# Design review: a nanobody against a bacterial DUF4186 domain-containing protein

Target sequence: MSELDRLFQRLDASTFRRRFRLGSKERQYCLEKGPEVIDRHAADFIAQRLAAAEPRNDGKQTPMRGHPVFIAQHATATCCRGCLEKWHRIAAHQPLSAQQQRYIVTVIHAWLVKEMNR

Starting nanobody (VHH): QWQLVESGGGLVQAGGSLRLSCTASGRILSILFMGWYRQTAGNEREWVAYITGGGGIYYADSVKGRFTISRDNAKNTVYLQMNSLKPEDTAVYYCAALVVLEDSGGILYSLFSWGQGTPVTVSS

This is the structural model for those sequences.
């Protein structure tokens, strides 16, 4: 069982996290843009919104809807620095390393792939 | 180290067929998606077809019914069978993959990677 599979089992045990779904509009966006654009958007969002040691409003500005990546962030607990610390053991109050940023994007994309296959 | 190695391509008359292949080799934990993009001069690369790690298969509208993507999991290889080719299909075709890797400390990360590109020319 992979590390990602274990993570998704933990997330599925959470009533709050397991309820997130892509709607038809978000699914269409993923198909129209394709996986390269979605990966790039996810990387940009993480770098711009969460990567600083002290992001604005503790990173709690991840929207609840709109872009499929935002939905994935709430579903995977990658939506704020507190969630990253609790669910992913990524310490708050330090800048995210490039490797940590790619890990977060990997989690986001893995959830999107699973959701698109539903 | 790891790499994407693609083959196929070439010159074909309209109505003809070609088969592209792409193999991901090296130390890879898993593949989130693998597939094909294409690019014409002066334009951005556009996706053509891909397979996700969970087995989902997707095609761009412009190739549905003419192109078939398939995967050999034992070899980490995807194939693109391109039938009923049109001059509009003329492009450089790139294998693309989002692969999951592990760094020296055991931390997962992903890397979006491209093959070298293989030209396909469809003459009228």
């Amino acid at each position: 069982m992979s590390e990602l599979d274990r993570l998704f089992q933990r997330l599925d045990a959470s009533t709050f996290r397991r309820r997130f779904r892509l709607g038809s509009k978000e699914r269409q966006y993923c198909l129209e843009k394709g996986p390269e654009v979605i990966d790039r958007h996810a990387a940009d969002f993480i770098a711009q919104r969460l990567a600083a040691a002290e992001p604005r409003n503790d990173g709690k500005q991840t929207p609840m809807r709109g872009h499929p990546v935002f939905i994935a962030q709430h579903a995977t607990a990658t939506c704020c620095r507190g969630c990253l610390e609790k669910w992913h053991r990524i310490a708050a109050h330090q800048p995210l390393s490039a490797q940590q940023q790619r890990y977060i994007v990997t989690v986001i994309h893995a959830w999107l792939v699973k959701e698109m296959n539903r | 180290q790891w790499q994407l190695v693609e083959s196929g391509g070439g010159l074909v008359q309209a109505g003809g067929s070609l088969r592209l292949s792409c193999t991901a080799s090296g130390r890879i934990l898993s593949i989130l998606f693998m597939g094909w993009y294409r690019q014409t001069a002066g334009n951005e690369r556009e996706w053509v077809a891909y397979i996700t790690g969970g087995g989902g298969i997707y095609y761009a509208d412009s190739v549905k019914g003419r192109f078939t993507i398939s995967r050999d999991n034992a070899k980490n290889t995807v194939y693109l069978q391109m039938n009923s080719l049109k001059p509009e299909d003329t492009a450089v075709y790139y294998c693309a993959a989002l692969v999951v890797l592990e760094d020296s400390g055991g931390i997962l990360y992903s890397l979006f990677s491209w093959g070298q590109g293989t030209p396909v020319t469809v003459s009228s």

The site on the DUF4186 protein was mostly helical, spanning target Glu3 and Leu4, the stretch around Leu31 to Glu36, and a C-terminal face from Gln99 to Asn117. Numbering is sequential along each chain and follows no antibody scheme. All structures and changes in binding were computed, not measured.

## CDR2 and the middle of CDR3

Trial 1 combined Gly56Phe and Asp103Tyr in the starting design, the first incumbent. Binder Gly56 had grazed target Asn117, and Asp103 had hydrogen-bonded to target Gln99. Against the target, this form was predicted to perform far worse than the incumbent. No reliable pose emerged, and neither substitution could be blamed alone.

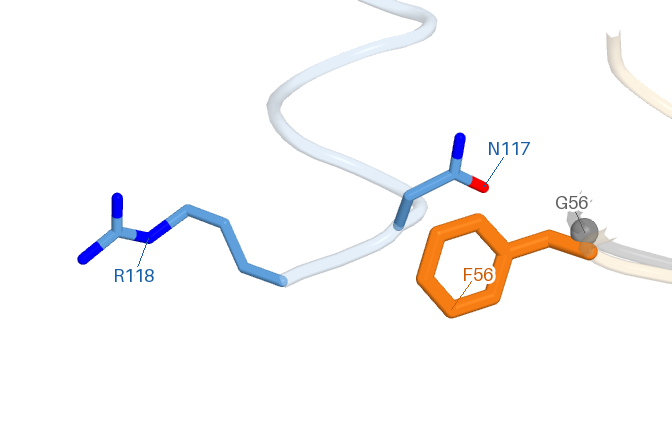
Gly56Phe is overlaid on the earlier pose, with the old residue gray, the new one orange, and target Asn117 and Arg118 blue. Only one of the repeated predictions is pictured each time, with dashes for its possible hydrogen bonds; the discussion ignores those that don't recur across predictions.

Trial 2 made Gly106Tyr in CDR3, where the glycine had brushed target Glu3. Carrying it, the binder formed a much weaker predicted interaction than the incumbent did. It could not be placed with confidence; perhaps the loop needed glycine's small size or flexibility.

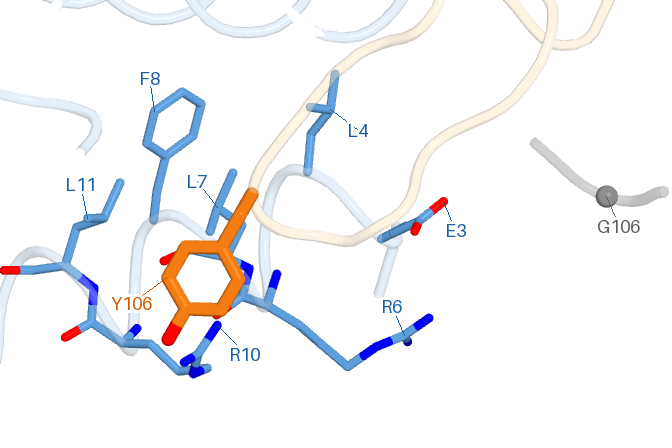
Gly106Tyr is overlaid on the earlier pose near target Glu3, Leu4, Leu7 and their neighbors.

Trial 3 paired Gly56Lys with Tyr58Val in CDR2. Gly56 had lain at the edge of target Asn117, while Tyr58 had rested against target Leu31 and hydrogen-bonded to the Met116 backbone. Introduced into the incumbent, the pair produced a gain in predicted binding and was carried forward. Lys56 packed against target Leu31 and used its backbone to hydrogen-bond to Asn117; Val58 kept the Leu31 contact but lost the Met116 bond. Binder Leu32 gained target His109 and Val113, and binder Trp47 left target Leu31 and Gly34 for a hydrogen bond to the Glu32 backbone. Lysine's long aliphatic stem may have suited the leucine surface, though the two substitutions were never separated.

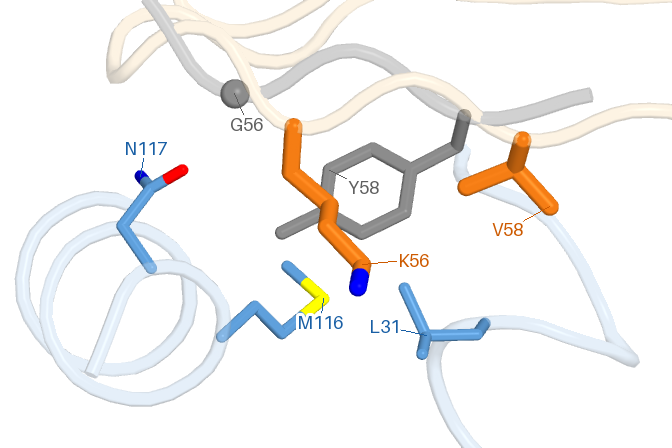
Gly56Lys and Tyr58Val are shown with target Leu31, Met116 and Asn117.

## Along the target's C-terminal face

Trial 4 combined Leu32Val in CDR1 with Tyr109Glu in CDR3. The leucine had packed against target His109 and Val113, and the tyrosine had lightly touched target Arg102 and Thr106. The variant's predicted effect was to reduce binding sharply relative to the incumbent. No dependable pose was found. A shorter reach at 32 or a lost aromatic ring at 109 could each have contributed.

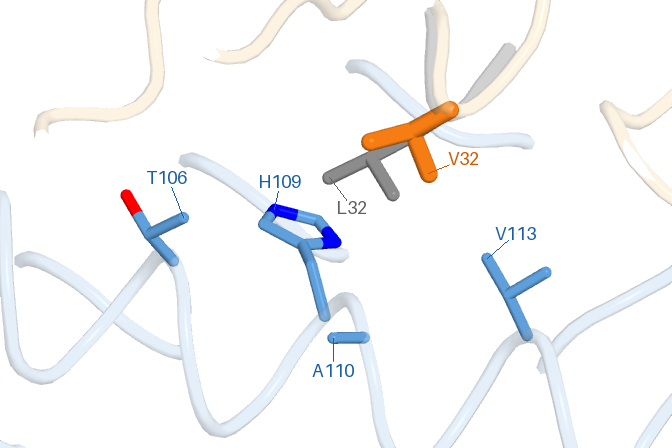
Leu32Val is overlaid on the earlier pose beside target Thr106, His109, Ala110 and Val113.

Trial 5, Thr52Leu, replaced a CDR2 residue that had hydrogen-bonded to target Asn117. This form was predicted to perform on a par with the incumbent and was not kept. Leu52 lay against target Val113 and Met116, and binder Gly55 and Lys56 added contacts with Asn117. Meanwhile binder Leu32 lost target Val113, and Tyr50 lost target Leu31 and Gly34. Gains and losses apparently cancelled.

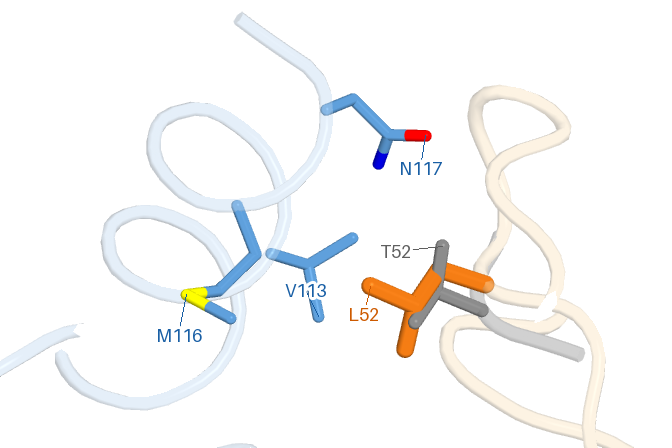
Thr52Leu is shown with target Val113, Met116 and Asn117.

Trial 6 made Leu98Lys and Phe112Tyr in CDR3, where Leu98 had contacted target His109 and Phe112 had covered target Pro35 and Glu36. With both, the binder's modelled interaction was far weaker than the incumbent's, and its pose was uncertain. Burying a charge or an extra hydroxyl may have been costly, but the trial could not say which.

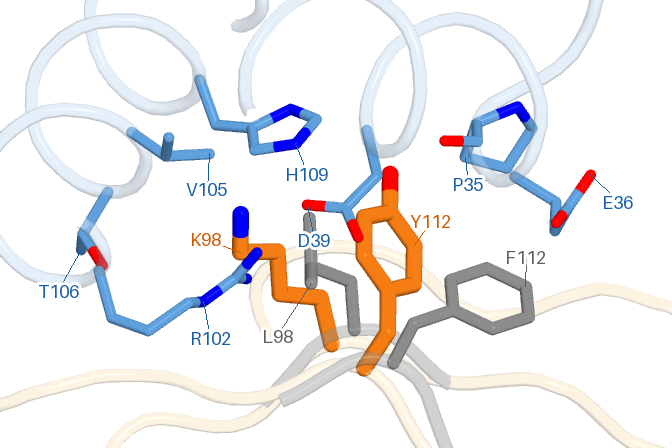
Leu98Lys and Phe112Tyr are overlaid on the earlier pose near target residues including Pro35, Glu36 and His109.

## Around target Glu3, Thr106 and Pro35

Trial 7 made Glu102Arg at a CDR3 position that had no consistent target contact. Introduced into the incumbent, it produced a gain in computed binding and was carried forward. Binder Arg102 formed a salt bridge with target Glu3. Exchanging a negative charge for a positive one near that glutamate was the likely benefit.

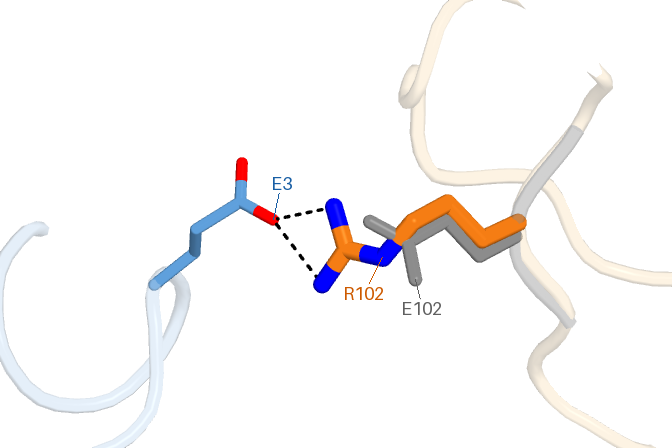
Glu102Arg is shown with target Glu3.

Trial 8 made Ser110Pro in CDR3. The serine had hydrogen-bonded to target Arg102 and Thr106 through both backbone and side chain, and had also packed against Thr106. What the variant did to predicted binding was to drop it far below the incumbent's. No trustworthy pose remained. Proline has neither a hydroxyl nor a backbone NH, so it probably broke this network.

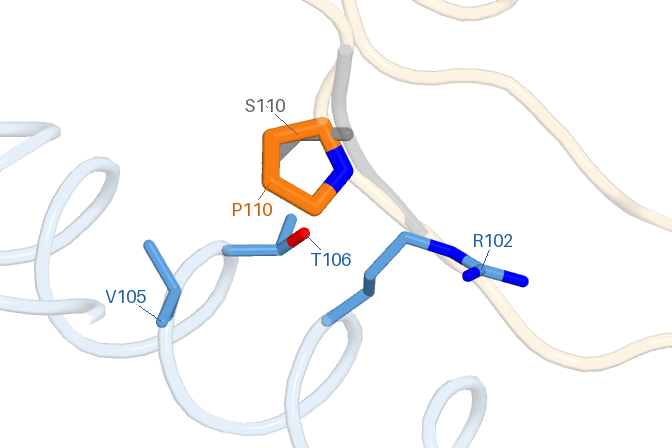
Ser110Pro is shown with target Arg102, Val105 and Thr106.

Trial 9 paired Gly53Asp in CDR2 with Phe112Ile. Gly53 had skimmed target Val113, and Phe112 had sat against target Pro35 and Glu36. This form performed about as well as the incumbent in the prediction and was not adopted. Asp53 hydrogen-bonded to target Asn117, and Ile112 kept both of phenylalanine's partners. Binder Lys56 lost its bond to target Asn117, and Ser110 its side-chain bond to target Arg102. An aromatic ring at 112 seemed dispensable, at least in this pairing.

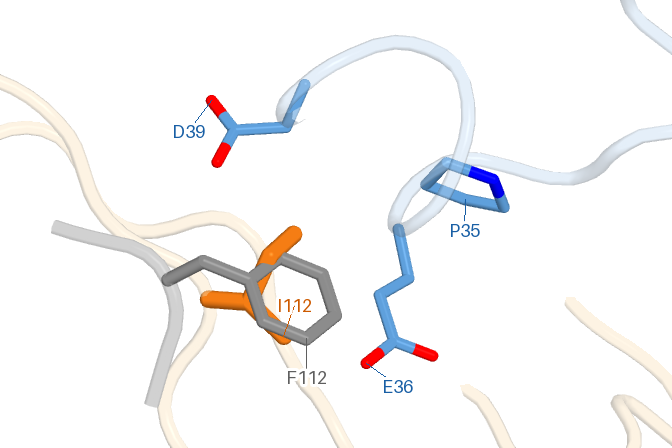
Phe112Ile is shown with target Pro35, Glu36 and Asp39.

Trial 10, Arg102Lys, altered the binder's salt-bridge partner for target Glu3. Carrying lysine, the binder formed a predicted interaction that roughly matched the incumbent's, so arginine stayed. Lys102 only grazed Glu3. This suggested that positive charge, or simply removal of the original glutamate, mattered more than the particular salt bridge.

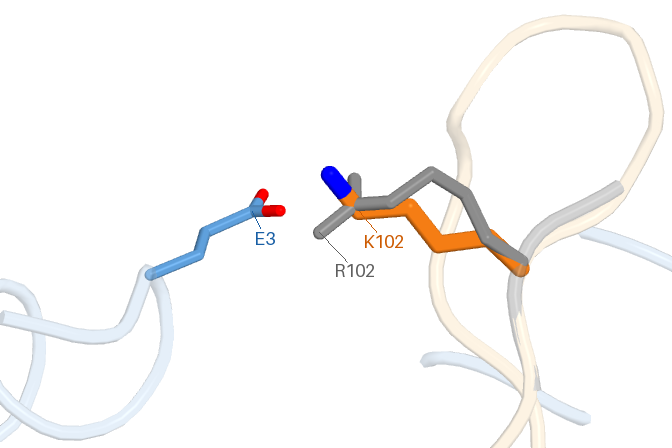
Arg102Lys is shown with target Glu3.

## The loops around the hydrophobic contacts

Trial 11 combined Leu32Phe and Asp103His. Leu32 had nestled against target His109, Ala110 and Val113, and Asp103 against target Gln99. In the incumbent, these substitutions produced a large loss in predicted binding and left no reliable pose. The phenyl ring may have crowded the helix, although the histidine could also have been responsible.

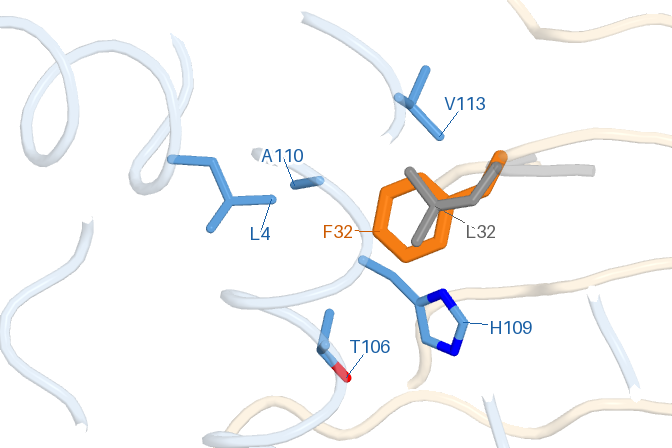
Leu32Phe is overlaid on the earlier pose near target Leu4, Thr106, His109, Ala110 and Val113.

Trial 12 made Val100Leu in CDR3, where valine had packed against target Thr106. Relative to the incumbent, its computed effect was to reduce binding greatly. Leu100 met target Leu4 instead, while binder Leu32 lost target His109 and Tyr50 lost its bond to the target Leu31 backbone. The longer side chain probably fitted poorly and shifted the binder.

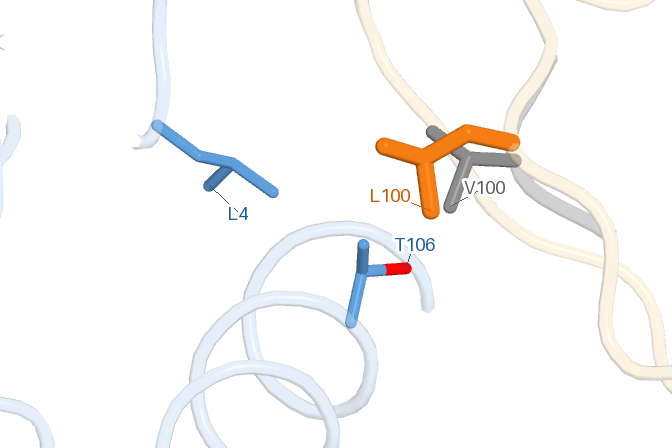
Val100Leu is shown with target Leu4 and Thr106.

Trial 13, Gly105Ser, changed a CDR3 residue with no lasting target contact. The serine form was predicted to perform on a par with the incumbent, which was retained. Serine made no steady contact either, which probably explained the tolerance.

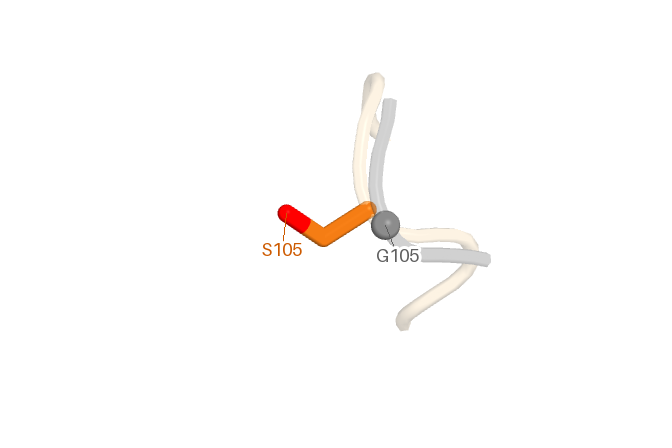
Gly105Ser is shown with no target residue near enough to draw.

Trial 14 made Gly53Tyr, where the glycine had made only slight contact with target Val113. Carrying it, the binder formed a far weaker modelled interaction than the incumbent. Tyr53 merely brushed target Val113 and Asn117. Binder Tyr50 and Lys56 lost their contacts with target Leu31, although Ser30, Trp47 and Val58 gained target Met1, Gly34 and Leu31, respectively. Since aspartate had been tolerated here in a pair, the ring's bulk was the likelier problem than the loss of glycine.

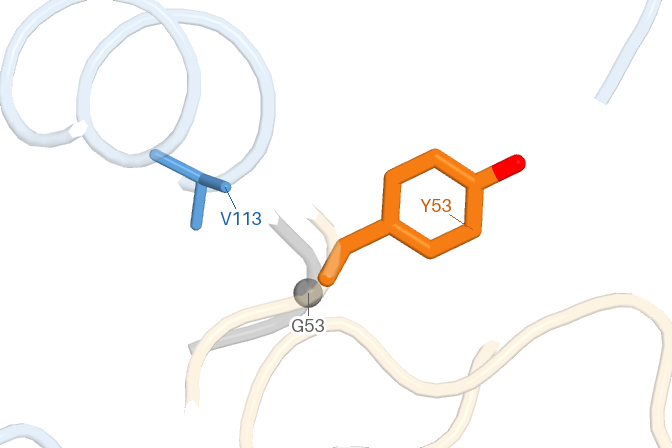
Gly53Tyr is shown with target Val113.

Trial 15 paired Leu32Gln with Leu108Tyr. Leu32 had contacted target His109, Ala110 and Val113, and Leu108 in CDR3 had lain against target Glu3 and Leu4. Introduced into the incumbent, the pair produced a steep loss in predicted binding. Gln32 kept only His109 of those partners and hydrogen-bonded to the target Thr106 backbone. Tyr108 kept both contacts, but binder Arg102 lost its salt bridge. Poorer hydrophobic packing at 32, disturbance near target Glu3, or both may have been the cause.

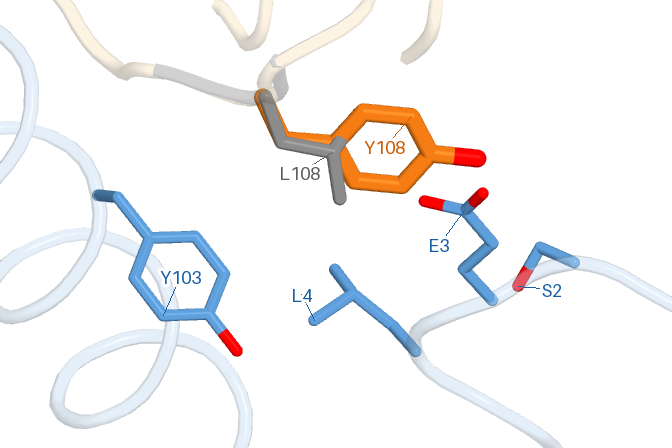
Leu108Tyr is shown with target Ser2, Glu3, Leu4 and Tyr103.

Trial 16 made Phe33Leu in CDR1, where the ring had rested on target Pro35. The predicted effect was to leave binding far below the incumbent's, with no dependable pose. Aromatic faces pack well against proline, and leucine probably could not reproduce that fit.

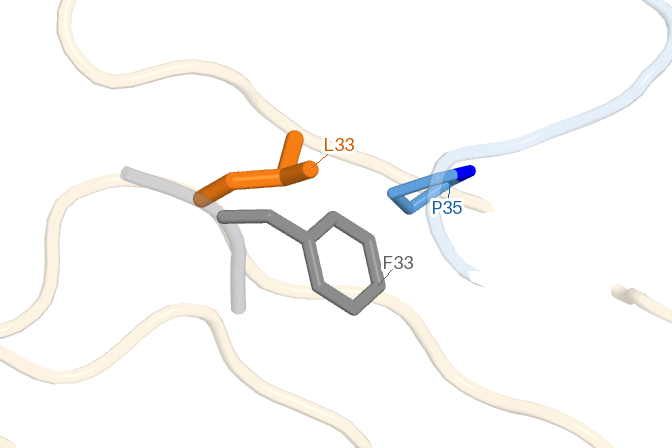
Phe33Leu is overlaid on the earlier pose beside target Pro35.

## The whole interface

The best design came from trial 7 and carried Gly56Lys, Tyr58Val and Glu102Arg. Its predicted binding was far better than the starting design's, and its interface was modelled with confidence.

Final sequence: QWQLVESGGGLVQAGGSLRLSCTASGRILSILFMGWYRQTAGNEREWVAYITGGGKIVYADSVKGRFTISRDNAKNTVYLQMNSLKPEDTAVYYCAALVVLRDSGGILYSLFSWGQGTPVTVSS

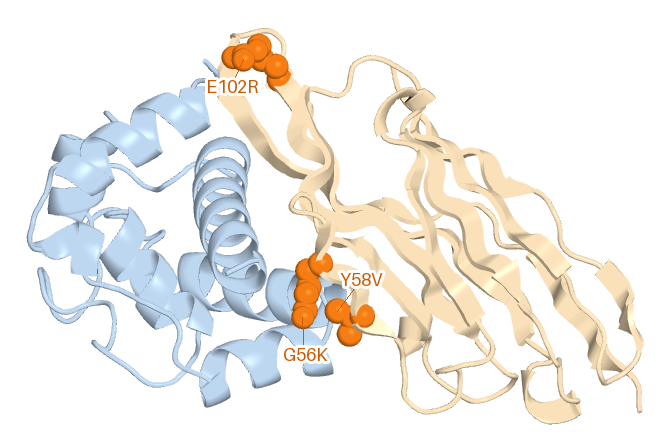
The final complex is shown with the target pale blue, the binder pale orange, and side chains that differ from the start as orange spheres.

The predictions favored a binder that kept aromatic Phe33 on target Pro35, compact Val100 on target Thr106, and Ser110 hydrogen-bonded to target Arg102 and Thr106. They also favored a positive side chain at binder 102, near target Glu3, and the Lys56 and Val58 pair near target Leu31. Binder Leu32 and Leu98 appeared worth keeping as hydrophobic partners for target His109, though they were changed only in pairs. Framework Tyr37, Trp47 and Trp114, with Tyr50 in CDR2, engaged the target's Leu31 to Glu36 stretch but were never varied.

Binder Leu52, Ser105 and the Asp53 and Ile112 pair were tolerated without predicted gain. The clearest things to avoid were tyrosine in place of Gly53 or Gly106, proline at 110, a longer side chain at 100, and loss of the ring at 33.